A methionine on a helix of the target, an ERCC4 domain-containing protein from Nitrososphaerota, meets every helix of the starting 77-residue minibinder. Beside it lie a tryptophan and other nonpolar residues, and the site continues along a strand to an arginine-bearing loop.

Target sequence: MHLRLKPGVIVVDKREERSGIPSLLRELGISVRYEMLEVGDYLLPGDVLVERKSARDFISSLLDGRLFDQSSNLISSSSNPTIIVEGDLKNALKHFEKPMAIWGALVSLGYDFKITLFYTPDVEETAALLAAISKRKIGGKEEIYLKPKKKTGGLEDLQLSIVASLPGVGTARARKLLEGFRTIKAIFNADPAQLSRIGNLPYETSVKICDLINSEYRGGKPESQSKIDYFDDGRARTN

Starting binder: MTEDERLWLFTLKSLRAAVDALPDSPRKRIYKERARKAIEEALEYLEQGDATDMIVKFGEANHHYNVVKLIDEDENA

Structure prediction before any mutation:
């Protein structure tokens, strides 16, 4: 059920009820559901699992290594692990003699654990951020793995990651395809009927996969460089 | 320049390049501008040796960069 949360729905860990954030989320039009989450504080559409940490606790847990244990739990529980650091980061760093030395720990968190980090000054901005993420349309549709899940090493994980990058193919369908076809090469040579049958894919999705695989690559030709991004004064989101 | 200062300088320049590499759009524009401003402020604090304010501005830049990434993913979904 959680894998298919509709846009604008957030599952909140029961222990976060007193944070004031659930009330702010409801004011922003978010549907809040409470559960006892084993990992994380908020579960959002698109399998976004969020841990909320005060700036002080973030710095202290980063320096003593506890944050890496918590981050390991996040990445094993979600394909989009996220930490929101809330509060006064300047004050949290105030008594640290050599603050520049946190570089290695921060790089490890982002590179090795692939944690998405956000920094908010208070609960109002945290709620606004959570609401904005939850309203994205990605979470209201069949899961699409355009980027591989965090790699853990091994040939089988890489094979799954490559196949799961195909349109309409998630991790479960990628596994079915690899178990049936045995090789990526065989998958790429299959016709739409074979893909649908073996991968449990809608036929339309299988046709899109075959069209993708068989289409000529047109990059590097002199055509538009393409996205000409014109500004509106647009829509600043909160933060 | 110390080793830590070199590592932070490389990181800030890489973040600036990463922000600039994301395609512009009306929804992204303000957040890309906020990220760039925070990066330039972080670079100034780094040059001045103000480690704490540099790290705070890096946090702000990283926050807005990740907002731009989420918007980009949403626009390409």
């Amino acid at each position: 059920m959680h894998l298919r949360l509709k846009p604008g729905v957030i599952v909140v860990d029961k222990r976060e009820e007193r944070s004031g954030i659930p009330s702010l989320l409801r004011e922003l039009g978010i549907s809040v559901r409470y559960e006892m989450l084993e990992v994380g504080d908020y579960l959002l559409p698109g399998d976004v699992l969020v841990e909320r940490k005060s700036a002080r606790d973030f710095i202290s847990s980063l320096l003593d290594g506890r944050l890496f244990d918590q981050s390991s739990n996040l990445i094993s529980s979600s394909s989009n692990p996220t930490i929101i650091v809330e509060g006064d980061l300047k004050n949290a760093l105030k008594h640290f003699e050599k603050p520049m030395a946190i570089w290695g720990a921060l790089v490890s968190l982002g590179y090795d654990f692939k944690i998405t980090l956000f920094y908010t000054p208070d609960v109002e901005e945290t709620a606004a951020l959570l609401a904005a993420i939850s309203k994205r349309k990605i979470g209201g549709k069949e899961e699409i793995y355009l980027k591989p899940k965090k790699k853990t090493g091994g040939l089988e994980d890489l094979q799954l990651s490559i196949v799961a990058s195909l349109p309409g193919v998630g991790t479960a369908r990628a596994r079915k395809l690899l178990e049936g076809f045995r090789t990526i090469k065989a998958i790429f040579n299959a016709d739409p009927a074979q893909l649908s049958r073996i991968g449990n894919l809608p036929y339309e999705t299988s046709v899109k996969i075959c069209d993708l695989i068989n289409s000529e690559y047109r990059g590097g030709k002199p055509e538009s460089q393409s996205k000409i991004d014109y500004f509106d004064d647009g829509r600043a989101r909160t933060n | 320049m110390t080793e830590d200062e070199r590592l932070w300088l490389f990181t800030l320049k890489s973040l600036r390049a990463a922000v600039d590499a994301l395609p512009d759009s009306p929804r992204k524009r303000i957040y890309k501008e906020r990220a760039r401003k925070a990066i330039e402020e972080a670079l100034e604090y780094l040059e001045q040796g103000d480690a704490t304010d540099m790290i705070v501005k890096f946090g702000e830049a990283n926050h807005h960069y990740n907002v731009v990434k989420l918007i980009d993913e949403d626009e390409n979904a």

All structures and binding outcomes here are computed, and none is measured. Each design is made from and compared with the incumbent, the best binder so far. Substitutions are always in the binder.

## Design 1: position 69

Lys69 to Ser shortens a helix 3 residue with no steady target contact. The design ranks far worse and has no reliable pose. Contacts do not explain this, though serine may weaken the helix.

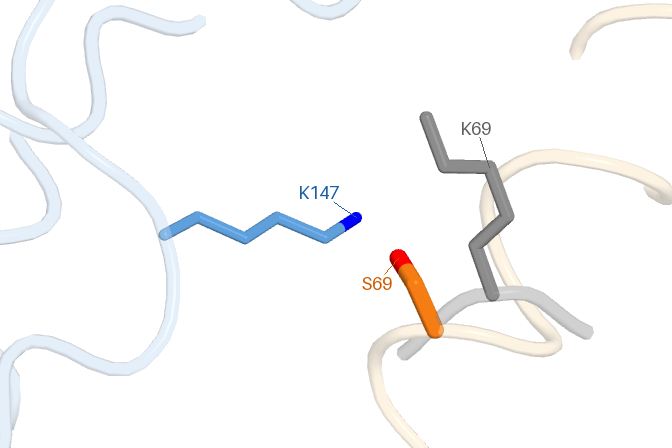
Lys69 to Ser near target Lys147, with the old side chain gray, the new one orange and target residues blue. Each close-up shows one of several predicted models, with close polar atoms joined by dashes; some don't hold up in repeat predictions, and the text doesn't count them.

## Design 2: position 51

Ala51 to Ile enlarges a helix 3 residue resting on target Pro99 and Met100. Predicted affinity falls sharply. The binder's placement becomes uncertain, perhaps because a β-branched side chain fits poorly here.

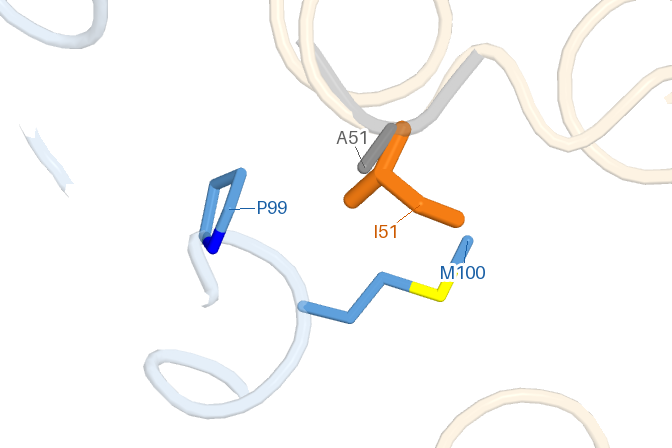
Ala51 to Ile, overlaid on the earlier pose, with target Pro99 and Met100.

## Design 3: position 4

Asp4 to Trp replaces a helix 1 acid that touches target Met100. The result is a large predicted loss. No dependable pose emerges, and the indole may be too bulky for this position.

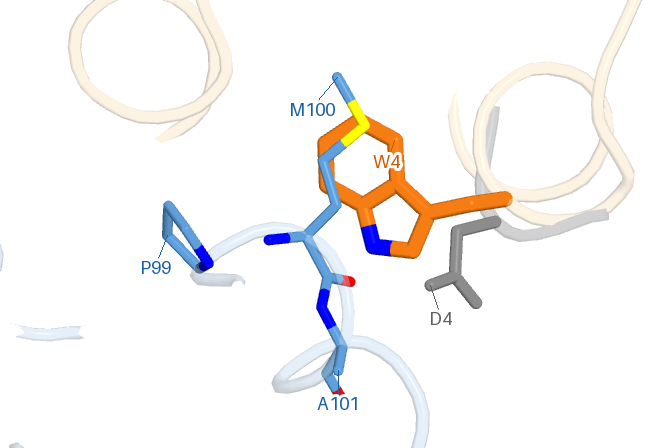
Asp4 to Trp, overlaid on the earlier pose, with target Pro99, Met100 and Ala101.

## Design 4: positions 7, 34 and 56

Leu7 to Phe, Arg34 to Tyr and Val56 to Leu come together. Leu7 lies against target Trp103, Val56 meets target Leu89 and Lys90, and Arg34 has no steady contact. The design underperforms badly in silico, with no trustworthy pose. Crowding at 7 or 56 is possible, but neither is isolated.

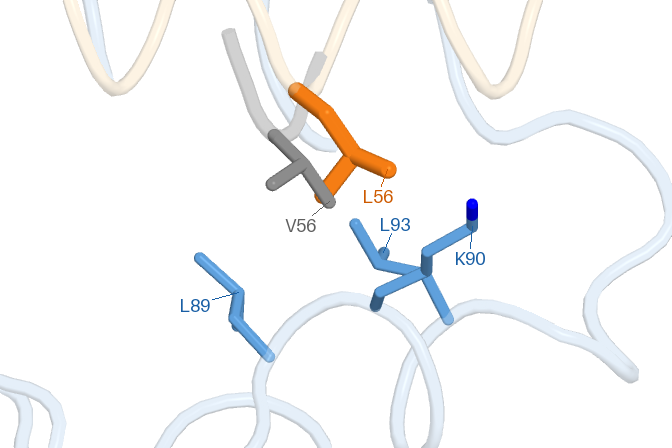
Val56 to Leu beside target Leu89, Lys90 and Leu93.

## Design 5: positions 7, 23 and 34

Leu7 to Met accompanies Pro23 to Asp in a loop and Arg34 to Tyr in helix 2. Only Leu7 steadily touches the target, at Trp103. This design ranks worse. In a shifted pose, Met7 still touches Trp103 but lacks the backbone hydrogen bond to it, and binder Asp74 loses its bond to the target Lys137 backbone. These losses may explain the result, though no single substitution can be blamed.

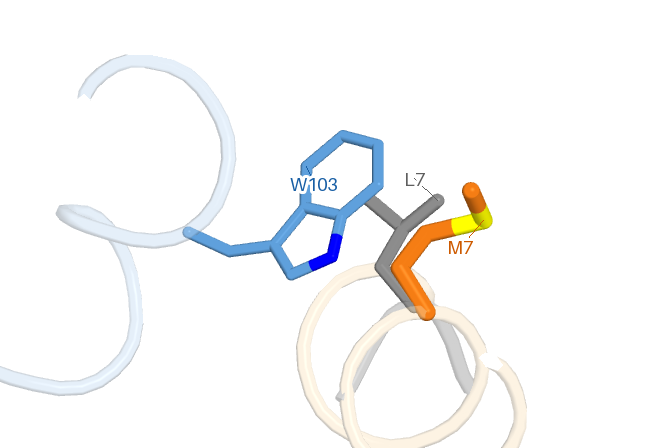
Leu7 to Met at target Trp103, with the old binder overlaid on the new pose.

## Design 6: positions 7, 59 and 73

Leu7 to Met returns with Gly59 to Asn and Glu73 to Gln. On the target, Leu7 meets Trp103, Gly59 grazes Tyr119, and Glu73 forms a salt bridge with Arg136. The design is predicted to bind far worse and cannot be placed reliably. Neutralizing the salt bridge is one possible cause.

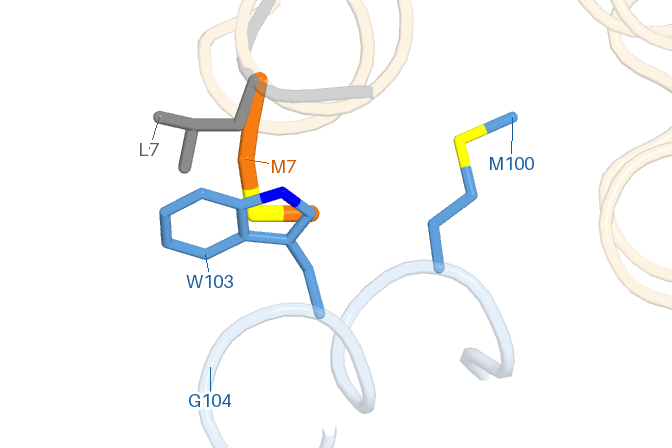
Leu7 to Met, overlaid on the earlier pose, with target Met100 and Trp103.

## Design 7: position 24

Asp24 to Val alters a loop residue without steady target contact. The ranking is essentially unchanged, and the incumbent stays. Valine finds no lasting partner either, which probably explains the indifference.

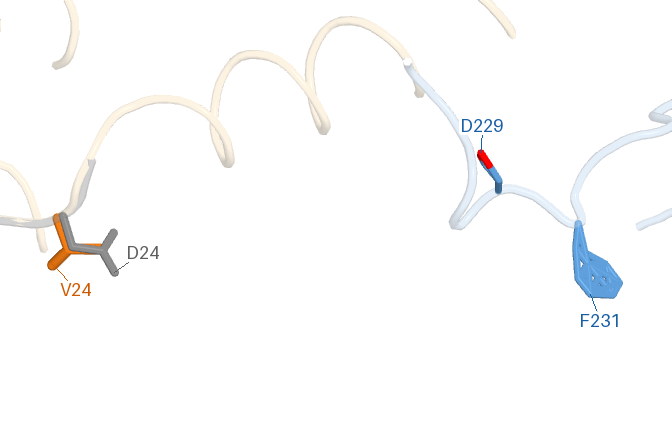
Asp24 to Val with target Asp229 and Phe231.

## Design 8: positions 29, 46 and 70

Arg29 to Ile, Leu46 to Val and Leu70 to Asp span helices 2 and 3. Arg29 has no steady target partner, Leu46 touches target Met100, and Leu70 sits against target Phe118, Ile133 and Arg136. Predicted affinity falls steeply, leaving no credible pose. A carboxylate facing Phe118 and Ile133 could be costly to desolvate, though the other substitutions may contribute.

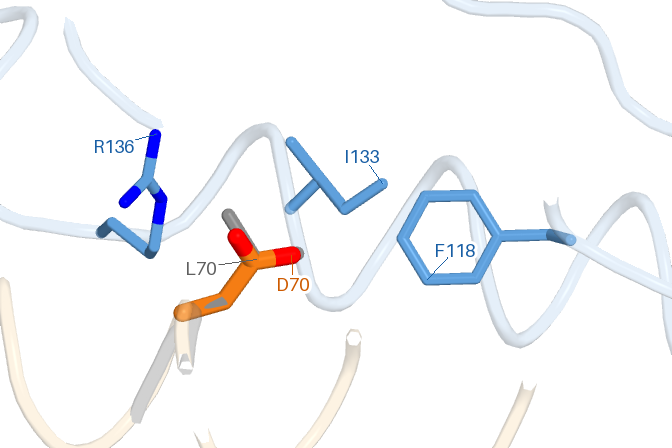
Leu70 to Asp, overlaid on the earlier pose, with target Phe118, Ile133 and Arg136.

## Design 9: position 7

Leu7 to Lys changes the helix 1 residue that rests on target Trp103 and makes a backbone hydrogen bond to it. Predicted affinity rises, and this design becomes the incumbent. Lys7 keeps both interactions, so contacts alone do not explain the gain. Its methylenes may cover the indole while its charged tip suits the solvent.

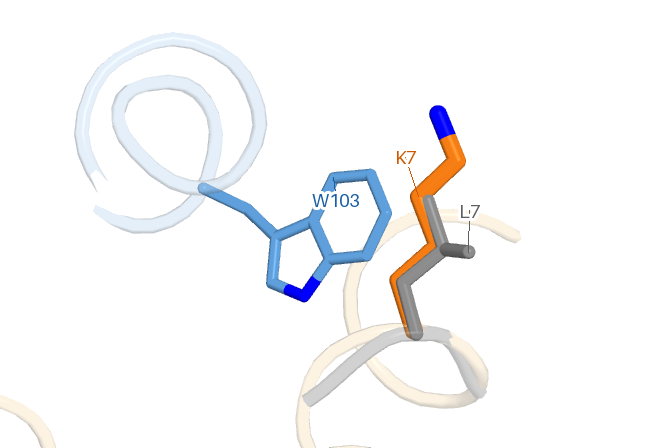
Leu7 to Lys beside target Trp103.

## Design 10: position 4

Asp4 to Glu lengthens the acid touching target Met100. The design ranks about the same and is not kept. Glu4 also reaches target Ala101, a contact that appears to add little.

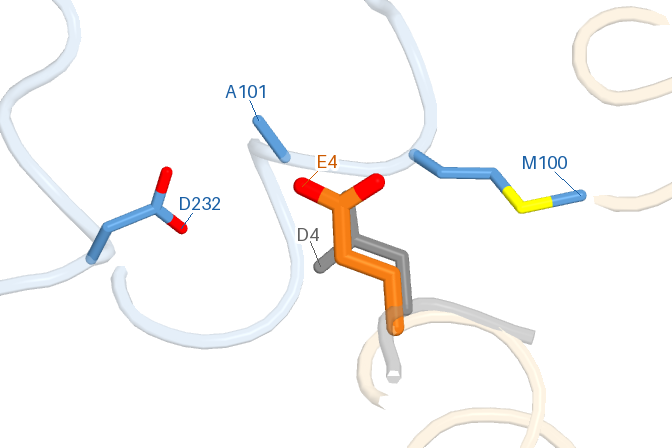
Asp4 to Glu with target Met100, Ala101 and Asp232.

## Design 11: positions 11, 54 and 73

Thr11 to Ser, Met54 to Tyr and Glu73 to Asp affect, respectively, a hydrogen bond to target Trp103, packing against target Met100 and the salt bridge to target Arg136. A large predicted loss follows, and the pose is unresolved. Serine and aspartate keep the original functional groups, so altered shape, shorter reach or tyrosine's bulk may be responsible.

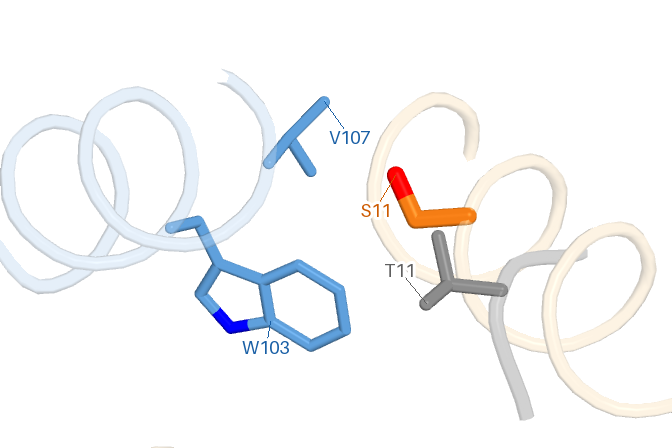
Thr11 to Ser near target Trp103 and Val107.

## Design 12: positions 4, 59 and 74

Asp4 to Glu joins Gly59 to Met and Asp74 to Glu. On the target, Asp4 touches Met100, Gly59 only brushes Tyr119, and Asp74 leans on Arg136 while hydrogen bonding to the Lys137 backbone. The design outperforms the incumbent in silico, and all three substitutions carry forward.

Met59 now packs against target Leu89, Leu117 and Tyr119. Nearby, binder Glu60 gains contact with Tyr119, and binder Asn62 bonds to the Leu117 backbone. Glu74 keeps the old contacts, and Glu4 adds target Ala101. Methionine plausibly fills a hydrophobic space that glycine leaves empty. Glu4 alone is neutral, but the effects of Met59 and Glu74 are not separated.

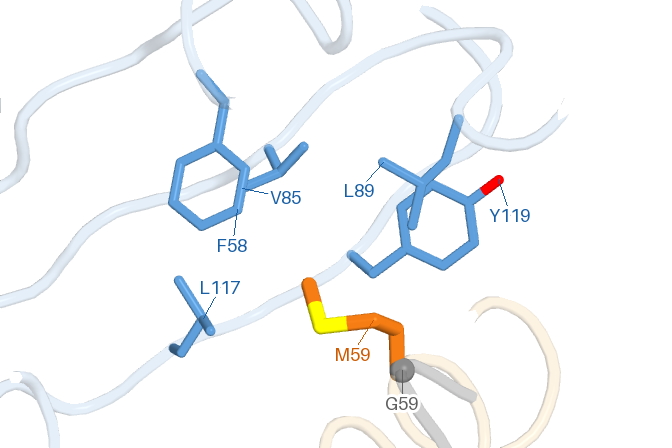
Gly59 to Met among target Phe58, Val85, Leu89, Leu117 and Tyr119.

## Design 13: position 7

Lys7 to Gln removes the charge beside target Trp103. Predicted affinity holds roughly level, and Lys7 stays. Glutamine preserves the packing and backbone hydrogen bond, suggesting that a long, polar-tipped side chain matters more than charge.

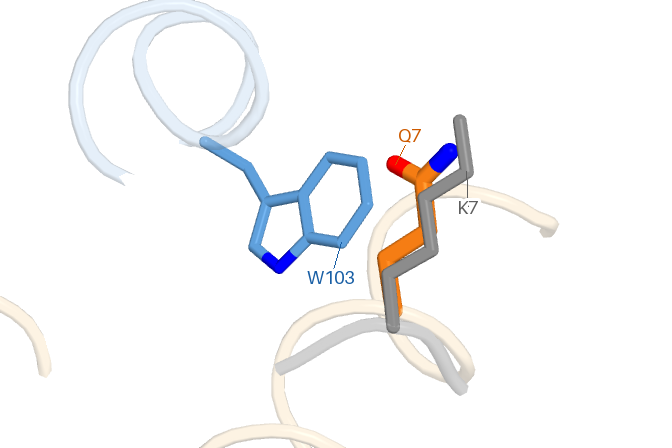
Lys7 to Gln beside target Trp103.

## Design 14: positions 5, 52 and 59

Glu5 to Ala, Thr52 to Asp and Met59 to Arg are combined. On the target, Glu5 meets Met100, Thr52 meets Lys90 and Leu93, and Met59 covers Leu89, Leu117 and Tyr119. The design ranks far worse and lacks a dependable pose. Burying arginine's charge among nonpolar residues is a plausible but unisolated cause.

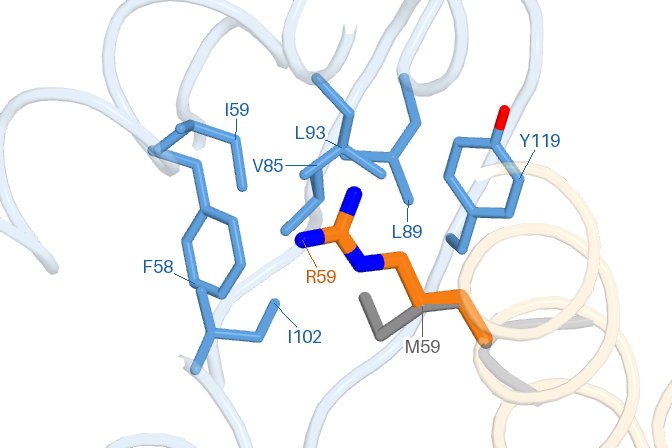
Met59 to Arg, overlaid on the earlier pose, with target Val85, Leu89 and Tyr119.

## Design 15: positions 5, 52 and 63

Glu5 to Leu and Thr52 to Trp, at the same target contacts, accompany His63 to Phe. His63 touches target Phe118, Tyr119 and Leu129 and hydrogen bonds to the Tyr119 backbone. Binding is predicted to be far worse, with no clear placement. Phenylalanine's ring cannot make that bond and tryptophan may crowd its neighbors, so either could contribute.

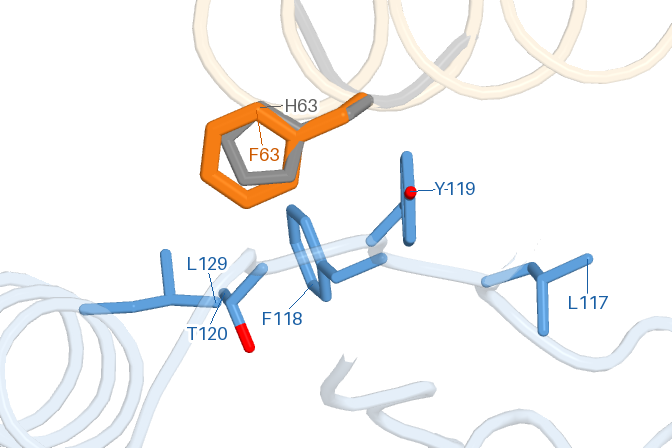
His63 to Phe, overlaid on the earlier pose, with target Phe118, Tyr119 and Leu129.

## Design 16: positions 7, 55 and 77

Lys7 to Val, Ile55 to Tyr and Ala77 to Tyr are made together. On the target, Lys7 meets Trp103, Ile55 meets Leu93, Pro99 and Ile102, and Ala77 skims the loop from Lys137 to Gly140. The predicted loss is large.

The pose shifts: Val7 loses the backbone bond to Trp103, Tyr55 trades Pro99 for target Leu106, and binder Glu5 leaves target Met100. Tyr77 packs along the loop, apparently without compensating. The larger ring at 55 may displace the binder, although it is not tested alone.

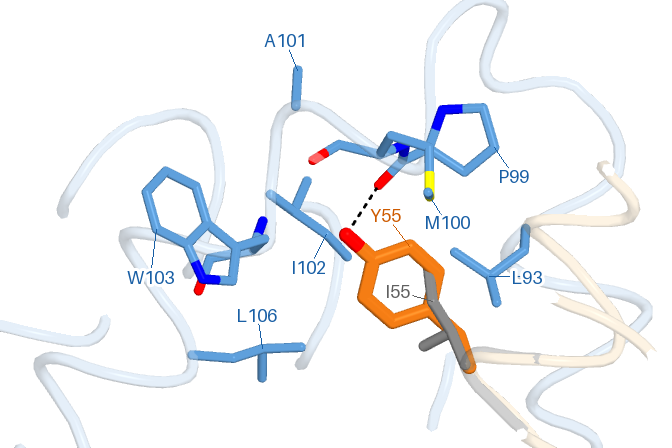
Ile55 to Tyr near target Leu93, Ile102 and Leu106, with the old binder overlaid on the new pose.

## Design 17: positions 4, 20 and 51

Glu4 to Asp comes with Asp20 to Glu and Ala51 to Asp. Glu4 touches target Met100 and Ala101, Ala51 touches Met100, and Asp20 has no steady contact. The design performs about equally in silico, so the incumbent stands. Despite a shifted pose, Asp4 and Asp51 both touch Met100, while the Ala101 contact lapses. Position 51 seems to tolerate a short, polar side chain.

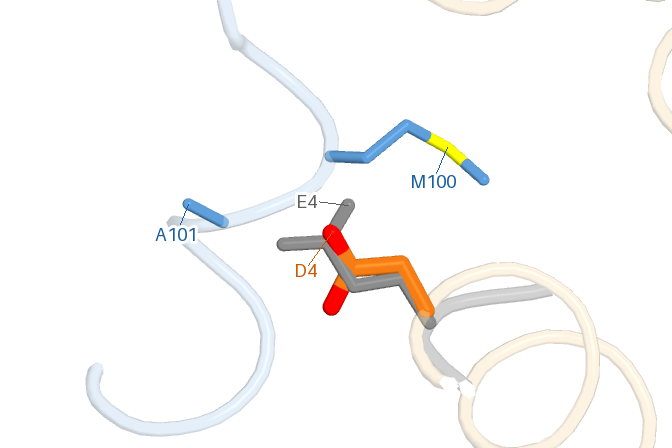
Glu4 to Asp with target Met100 and Ala101.

## What the predictions favor

Design 12 is best overall and ranks far better than the start, with a confidently modelled interface. It carries Asp4 to Glu, Leu7 to Lys, Gly59 to Met and Asp74 to Glu.

Final binder: MTEEERKWLFTLKSLRAAVDALPDSPRKRIYKERARKAIEEALEYLEQGDATDMIVKFMEANHHYNVVKLIDEEENA

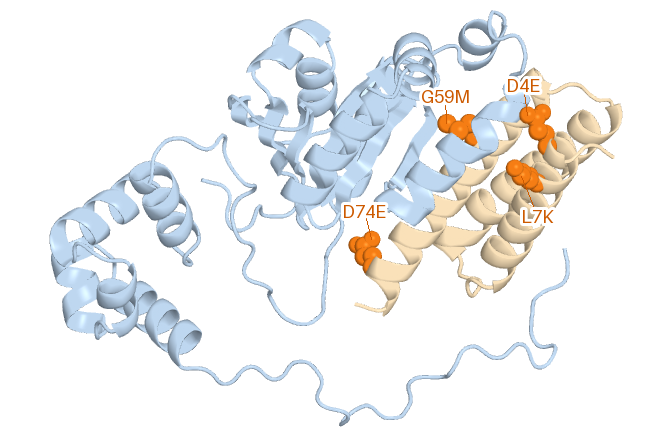
The final complex, with the target pale blue, the binder pale orange and the substituted side chains as orange spheres.

The predictions favor enclosing target Met100 with binder Trp8, Leu46 and Met54, edged by acids at 4 and 5 and a small residue at 51. Target Trp103 pairs with binder Trp8, a hydrogen-bonding Thr11 and a long polar residue, Lys or Gln, at 7.

Along helix 3, the favored binder sets aliphatic Ile55, Val56 and Met59 against the surface around target Leu89 and Leu93. Its Asn62, His63 and Asn66 hydrogen bond to the target strand's backbone, its Leu70 covers target Phe118 and Ile133, and its acids at 73 and 74 engage target Arg136 and the Lys137 backbone.

The predictions disfavor binder Trp4, Ile51 and Ser69 individually. Combined substitutions suggest, less firmly, avoiding charge at 59 or 70, large rings at 52, 54 or 55, and removal of His63 or Glu73.